Scientist: What is the target?

Colleague: It is glutamate 5-kinase from Bacillota, possibly just one domain of it. The structures here are computed and every binding outcome is inferred from them, with nothing measured.

Scientist: The target sequence is: MRQKVTTQNKIVIKIGSSSLTHESGLIDLWKMESLVRQIVNIHNSGKKVIVVSSGAIAAGMGKMHLSERPQSIPEKQAAAAVGQSTLMHMYEKFFSEYGITVAQVLLTKEDMYEETRREHCTNALNTLIKHNIIPIINENDVVAIDEIKVGDNDTLSAEVCKMISFECLIILSDINGVYDKDPRQNPDAVQIFEIDDIRALDKIDASDSNTSVGTGGMITKFNAARLLAPSKINLLIINSQVDHILDRTLEGEKLGTFFHFSNSY

The starting nanobody is: QVQLAESGGGLVQPGGSLRLSCSASGGSFSVYDMGWYRQAPGKQRELVASISNTKNGVTNYADSVKGRFTISRDNVEKRVYLEMNNLKPEDTAVYYCNAEKFGKHYWGQGTQVTVSS

Here is the predicted structure of the unmutated complex.
């Protein structure tokens, strides 16, 4: 079944903050260079790539020398503004080493809910892709408030896939994928390598007996999967700490969890 | 927010056909995944058919209705349709139009479909 992965030509890649930064919030040059090089390889192989990047707040905390995560909305917005500038500067630098132009795209929930704005975003992204420019998308944290926030980049990346009609979402995470039950509470938990029916997630949620799955980050990934299922857009959840993870995954190696909704319903 | 109104329900004999229609107002219709659900007395509401908001309009059907029902949407007229053929008594239910965005569901008032001799 992993042969389906090798034929995906239009891919959104979501990059989590831990994949780009040290604990301090400063850019981890080796991590970022490795991911950029792999994305360049994918791009040069003829695939269309959109990147959804996290890490702005964490990078901003590091640059502002904050010891704790900001709790207030204005402090989070300030850290995101400082960090987003840093992240885009480094992306531009690393991609330019390979002659590839990147573009910053900042979106809000309203941009994707409102029909005219959604159409404008779609047209702009298609135009960038046509010119062989890799869009790098993040939520516009400075202007996003709780009411209009998408809430997380897993959900944002899923909606981008739907908006632009891309075939596959790859979520780079700090976990190996989906387990049949919370591995922190169940030492006999078994990793699930393939999910072909979205209803399988209902059983995993039920086995935990609470709305907070043992890994809070997994809730947003399940939400992304549920958003993609009606459109039958494929999803991969893979561990960014595995060497050459993107190249190996796209060559069909059995890594992480592959969602292919061919048997949903 | 989007508002939905169903029409086209009624009484029909087994083997007959009906066409349900759902009109949408107040909102950006093309951004919603659309669907039809049904609820028989004493049963839970269940998905019958869905059609995505993607360019290709990907459709999904419950196994019990595959080959008999067809969902379609018209983004210009802001309508969703359910063509129901070869109707069976077990299809008797209140049918609800559904619009979904970001996991949030919006519902119509429902239309009764009764299949009886």
């Amino acid at each position: 079944m992993r042969q389906k992965v090798t034929t995906q030509n239009k891919i959104v890649i979501k990059i989590g903050s831990s994949s780009l930064t040290h604990e301090s919030g400063l850019i981890d040059l080796w991590k970022m260079e490795s991911l950029v090089r792999q994305i360049v390889n994918i791009h040069n192989s003829g695939k269309k790539v959109i990147v959804v990047s996290s890490g702005a707040i964490a990078a901003g905390m590091g640059k502002m020398h904050l010891s704790e995560r900001p709790q207030s909305i204005p402090e989070k917005q300030a850290a995101a503004a400082v960090g987003q500038s840093t992240l885009m500067h480094m992306y531009e630098k690393f991609f330019s080493e390979y002659g590839i132009t990147v573009a910053q795209v900042l979106l809000t929930k309203e941009d994707m809910y409102e029909e005219t704005r959604r159409e404008h975003c779609t047209n702009a992204l298609n135009t960038l892709i046509k010119h062989n420019i890799i869009p790098i998308i993040n939520e516009n944290d400075v202007v996003a408030i709780d009411e209009i926030k998408v809430g997380d980049n897993d959900t944002l990346s899923a909606e981008v896939c739907k908006m632009i009609s891309f075939e596959c979402l790859i979520i780079l995470s700090d976990i190996n994928g989906v387990y049949d039950k919370d591995p922190r509470q169940n030492p006999d938990a078994v990793q699930i390598f393939e999910i072909d029916d979205i209803r399988a997630l209902d059983k995993i949620d039920a086995s935990d007996s609470n709305t907070s799955v043992g890994t809070g980050g997994m809730i947003t990934k399940f939400n992304a999967a549920r958003l993609l299922a009606p459109s039958k857009i494929n999803l991969l959840i893979i561990n960014s700490q595995v060497d050459h993870i993107l190249d190996r995954t796209l060559e069909g190696e059995k890594l992480g969890t592959f969602f292919h909704f061919s048997n949903s319903y | 927010q989007v508002q939905l109104a169903e029409s086209g329900g009624g009484l029909v004999q087994p083997g007959g056909s009906l066409r349900l229609s759902c009109s949408a107002s107040g909102g950006s219709f093309s951004v919603y995944d659309m669907g039809w659900y049904r609820q028989a007395p004493g049963k839970q509401r269940e998905l019958v058919a869905s059609i995505s908001n993607t360019k290709n309009g990907v459709t999904n059907y419950a196994d019990s209705v595959k080959g008999r029902f067809t969902i379609s949407r018209d983004n210009v007229e802001k309508r969703v349709y359910l063509e129901m053929n070869n109707l069976k008594p077990e299809d008797t239910a209140v049918y609800y139009c559904n619009a979904e965005k970001f996991g949030k569901h919006y519902w119509g008032q429902g239309t009764q479909v009764t299949v009886s001799s």

Where is the site?

Colleague: It is mostly helical, taking in target K109 to R118, T155 to K162 and N223 to S231, plus loop residues such as S165, K232 and Y265. Both chains are numbered sequentially, so nanobody positions follow no antibody scheme.

Scientist: What happens with V31→A/V58→L, in the nanobody's binding loops CDR1 and CDR2?

Colleague: That variant comes out behind in the prediction. One hydrophobic side chain shrinks and another grows, but neither the starting design nor the variant has a reliable placement on the target, so contacts cannot explain the difference. The starting design remains the baseline, the design on which the next variant is built.

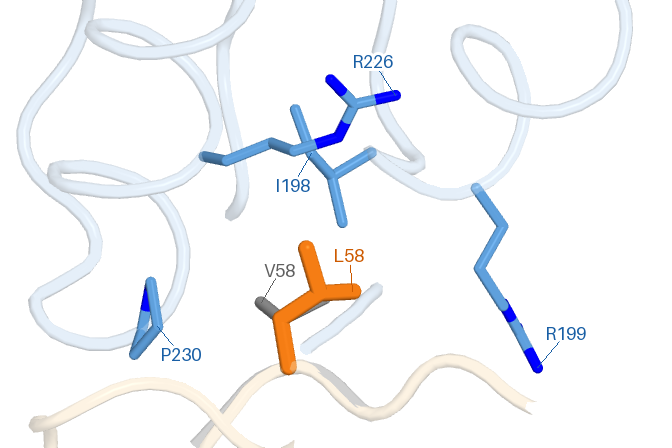
V58→L near target I198, R199, R226 and P230, with the old binder laid onto the new pose, the old side chain gray, the new one orange and target residues blue. Here and below, any dashes link polar atoms that lie close in one sampled model; the text follows the consensus of the predictions, so the two can differ.

Scientist: How about K104→E, in CDR3?

Colleague: It comes out ahead in the prediction and becomes the baseline. The replacement turns a positive charge negative, and the nanobody now settles into a credible pose. E104 itself makes no consistent contact with the target, so a better charge balance is only a possible explanation.

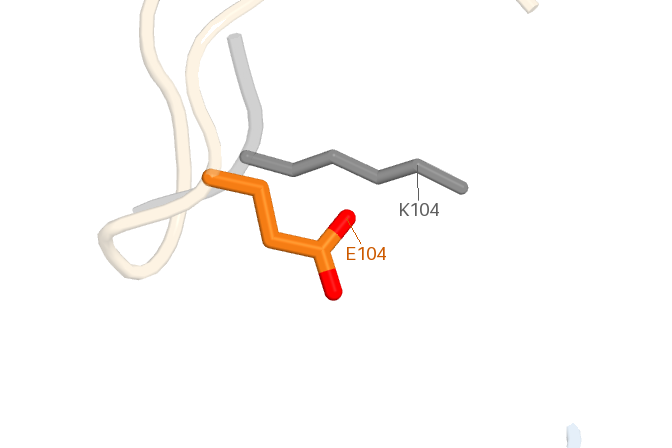
K104→E, with no target residue near enough to be drawn.

Scientist: What does S30→L do in CDR1?

Colleague: The prediction puts it far behind, so S30 stays. The serine rests against target E115 and hydrogen-bonds to it through both its side chain and its backbone. With leucine, the nanobody can no longer be placed with confidence. Leucine is bulkier and has no hydroxyl, which suggests that this acidic spot suits a small hydrogen-bond donor.

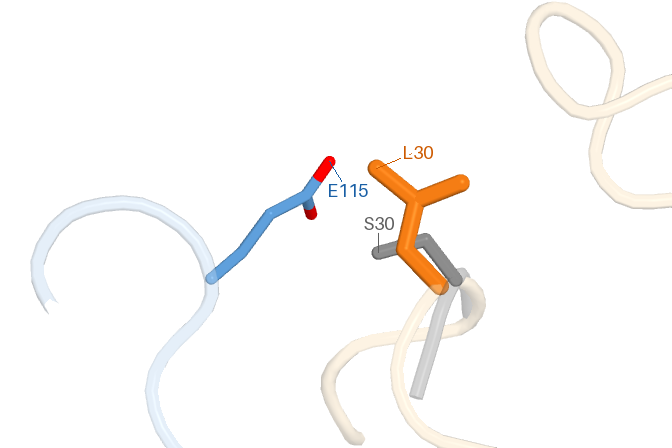
S30→L beside target E115.

Scientist: And K55→Q, in CDR2?

Colleague: It comes out about level in the prediction, and the baseline keeps K55. Lysine only grazes target S165, and glutamine only grazes target T122 and S165. With so little contact, the charge here seems to matter little.

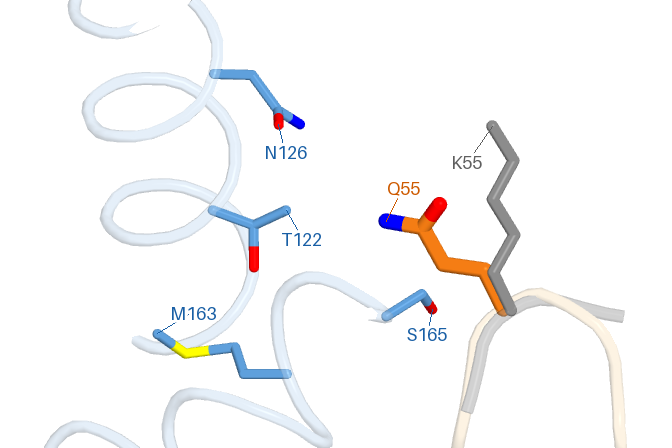
K55→Q with target T122, N126, M163 and S165.

Scientist: Where does K101→L, in CDR3, land?

Colleague: Far ahead in the prediction, and it joins E104 in the baseline. Lysine already lies against target Y113. Leucine keeps that packing and adds a hydrogen bond from its own backbone to Y113. Elsewhere, binder Y32 now meets Y113, the backbone of binder F102 bonds to target E159, and binder E104 forms a salt bridge with target K109. A compact hydrophobic side chain probably fits better beside the aromatic ring and helps seat the whole loop.

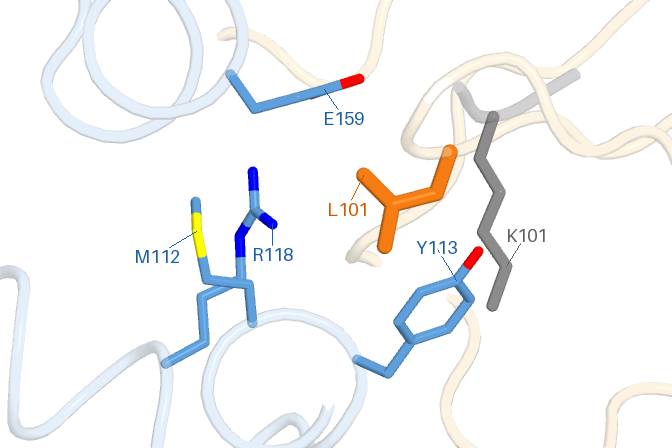
K101→L with target M112, Y113, R118 and E159.

Scientist: What about G103→A, two positions along?

Colleague: This one comes out behind in the prediction and is not kept. Glycine just brushes target E159 and L227, whereas alanine sits against target N223, and binder L101 gains contact with E159. Those added contacts do not explain the setback. Alanine allows the backbone less freedom than glycine, perhaps at a cost that one methyl group cannot repay.

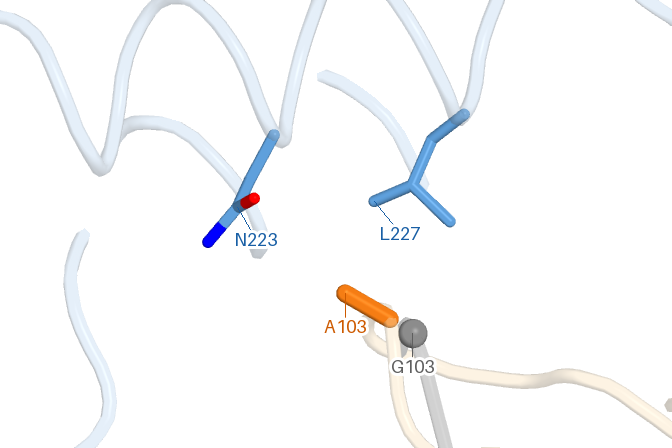
G103→A with target N223 and L227.

Scientist: How does F29→L/G103→L, in CDR1 and CDR3, compare?

Colleague: The pair comes out ahead in the prediction, and both enter the baseline. Binder F29 has only a glancing contact with target E115, and L29 has no persistent contact. L103, however, lies against target N223, R226 and L227, a surface that glycine hardly reaches. Binder S28 shifts its hydrogen bond from the backbone of E115 to the side chain, while binder E100 ends up near target E159, a potentially repulsive pairing.

Leucine at 103 may cover enough surface to repay the lost flexibility where alanine does not. Since the two replacements arrive together, neither can be given the credit alone.

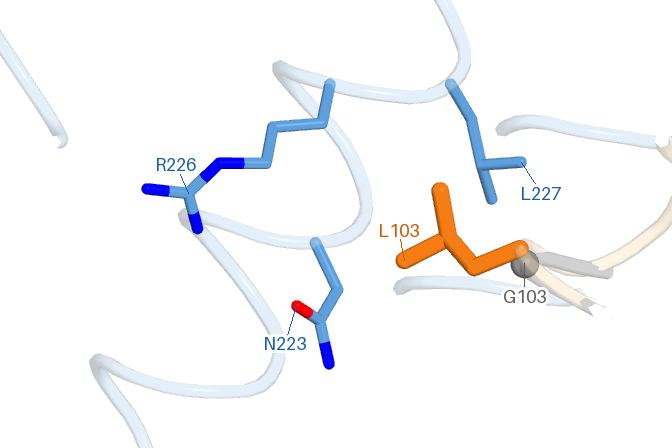
G103→L with target N223, R226 and L227.

Scientist: What comes of T54→S/L101→N, in CDR2 and CDR3?

Colleague: It falls far behind in the prediction, and neither replacement is kept. Binder T54 packs against target K162, while serine merely skims K162, S165 and S231. N101 still touches target Y113 but lacks leucine's backbone hydrogen bond. Binder Y32 also loses Y113, and binder N60 loses its bond to target K232.

Binder F102 gains target L227, binder L103 gains Y113, and the close pairing of negative charges disappears, but these changes do not compensate. Polar asparagine may seat the loop poorly, though its effect cannot be separated from that of S54.

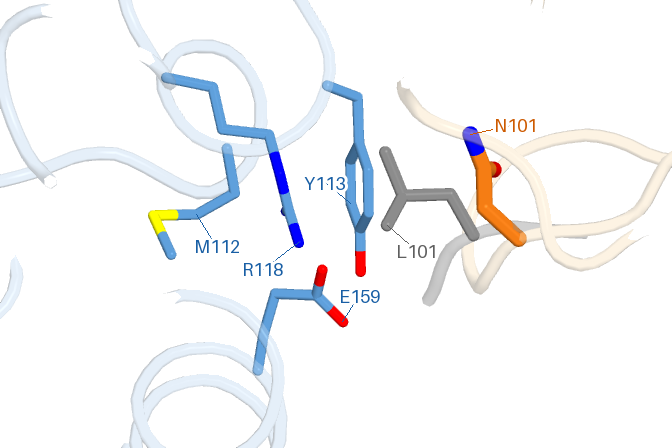
L101→N with target M112, Y113, R118 and E159.

Scientist: And D33→G, in CDR1?

Colleague: The prediction has it roughly even with the baseline, which retains D33. Aspartate forms a salt bridge with target K162, and glycine makes no lasting contact. However, binder E100 takes up a salt bridge with that same lysine, so one acidic partner plausibly stands in for the other.

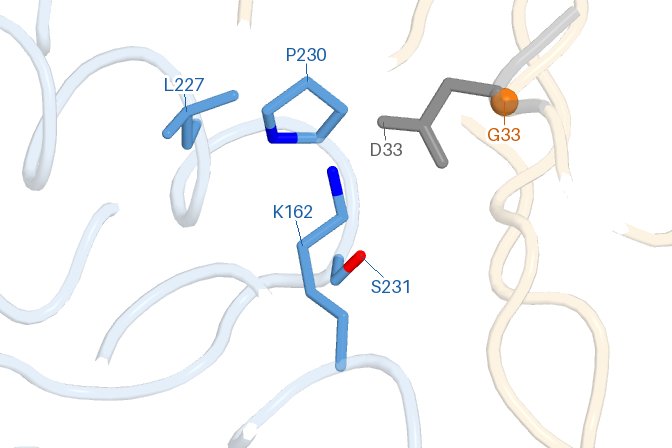
D33→G with target K162, L227, P230 and S231.

Scientist: How does L101→Y fare in CDR3?

Colleague: It comes out behind in the prediction, leaving leucine in place. Tyrosine lies against target K109 and Y113 and hydrogen-bonds to their backbones, but the bond from the binder's own backbone at 101 is gone. Binder Y32 gains a bond to Y113, and binder D33 meets target P230. Meanwhile, binder S30 loses its bond to target E115, and binder V31 loses contact with target E115 and R118. The larger ring seems to gain local contacts at the expense of those CDR1 positions.

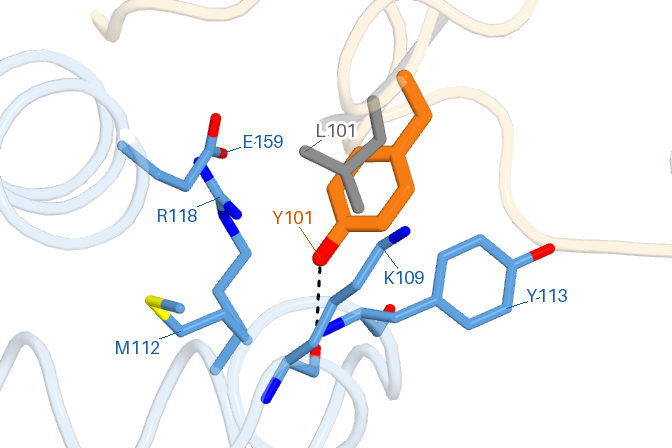
L101→Y with target K109, M112, Y113, R118 and E159.

Scientist: What about F102→P, next door?

Colleague: That variant ends up far behind in the prediction, so F102 stays. Phenylalanine nestles among target K109, M112, Y113, T155 and E159, and its backbone hydrogen-bonds to E159. With proline, no dependable pose emerges. Proline removes the aromatic ring, lacks the backbone NH and restricts the loop's shape, and any of these could contribute.

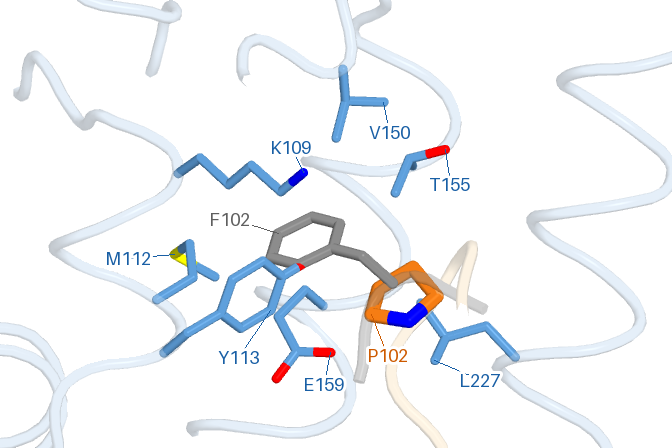
F102→P with target K109, M112, Y113, V150, T155, E159 and L227.

Scientist: What is the result for V58→E, in CDR2?

Colleague: It is about level in the prediction, and valine is retained. V58 rests against target S231 and K232. Glutamate keeps only S231 and forms no salt bridge with K232, while binder Y106 picks up contact with target Y113. Placing an acid near a lysine does not guarantee that they pair.

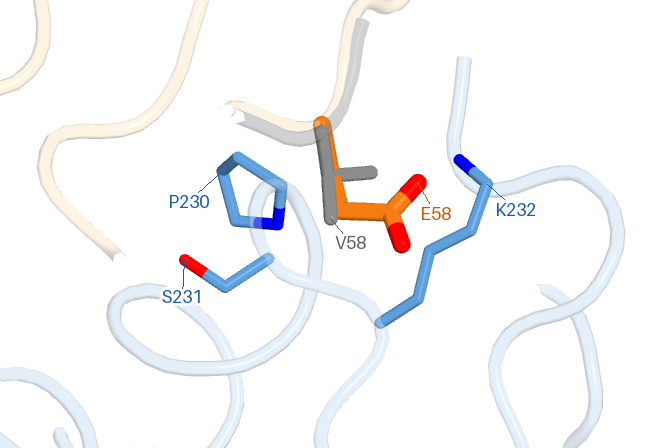
V58→E with target P230, S231 and K232.

Scientist: And L101→K, restoring the starting residue in CDR3?

Colleague: The prediction places it behind, and L101 remains. Lysine keeps the packing against target Y113 but loses the backbone hydrogen bond. Binder Y32 comes away from Y113, and binder V31 from target E115 and R118. This supports the inference that leucine helps position CDR1 as well as its own loop.

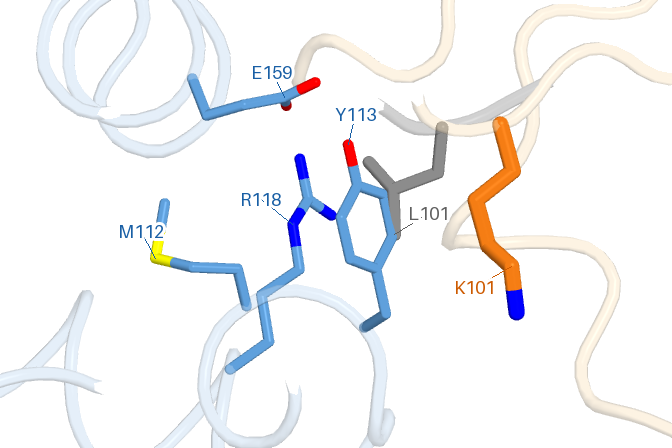
L101→K with target M112, Y113, R118 and E159.

Scientist: How about S28→K/N53→Y, in CDR1 and CDR2?

Colleague: Together they come out behind in the prediction, and the baseline stands. K28 still touches target E115 but lacks serine's hydrogen bond, despite its complementary charge. Where N53 makes only faint contact with target R118, E159 and K162, Y53 presses against all three and M163, bonding to E159 and the M163 backbone.

Elsewhere, binder Y32 loses target Y113, and binder K55 and N60 lose their bonds to target S165 and K232, respectively. Accommodating tyrosine may shift the nanobody, but either replacement could be responsible.

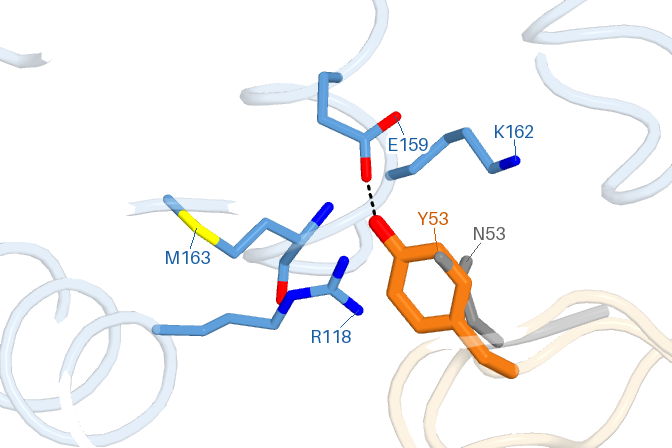
N53→Y with target R118, E159, K162 and M163.

Scientist: Which design is best overall?

Colleague: The one carrying F29→L/K101→L/G103→L/K104→E. It comes out far ahead of the start in the prediction, with a confidently modelled interface. Its sequence is: QVQLAESGGGLVQPGGSLRLSCSASGGSLSVYDMGWYRQAPGKQRELVASISNTKNGVTNYADSVKGRFTISRDNVEKRVYLEMNNLKPEDTAVYYCNAELFLEHYWGQGTQVTVSS

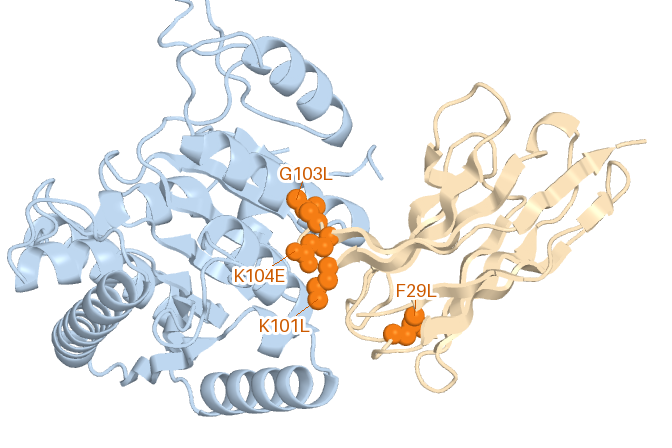
The whole final complex, with the target pale blue, the binder pale orange and side chains that differ from the start as orange spheres.

Scientist: So what does this target want from a binder?

Colleague: The predictions favor a hydrophobic run in CDR3 followed by an acid. Binder L101 sits against target Y113, aromatic F102 spans the surface from target K109 to E159, and both contribute backbone hydrogen bonds. L103, favored together with L29, covers target N223, R226 and L227, while E104 pairs with K109 and bonds to Y113.

Around that core, they favor small hydroxyl side chains at binder 30, and possibly 28, facing target E115, with binder V31 and Y32 against Y113. Target K162 can take its acidic partner from binder 33 or 100. Framework L47 and N60 extend the interface to target Y265, and binder 55 and 58 tolerate the replacements tried.

They disfavor leucine at binder 30, proline at 102, alanine at 103, and lysine, tyrosine or possibly asparagine at 101. Above all, they favor keeping CDR1 and CDR3 seated together over adding bulk that gains contacts in one place and loses them in another.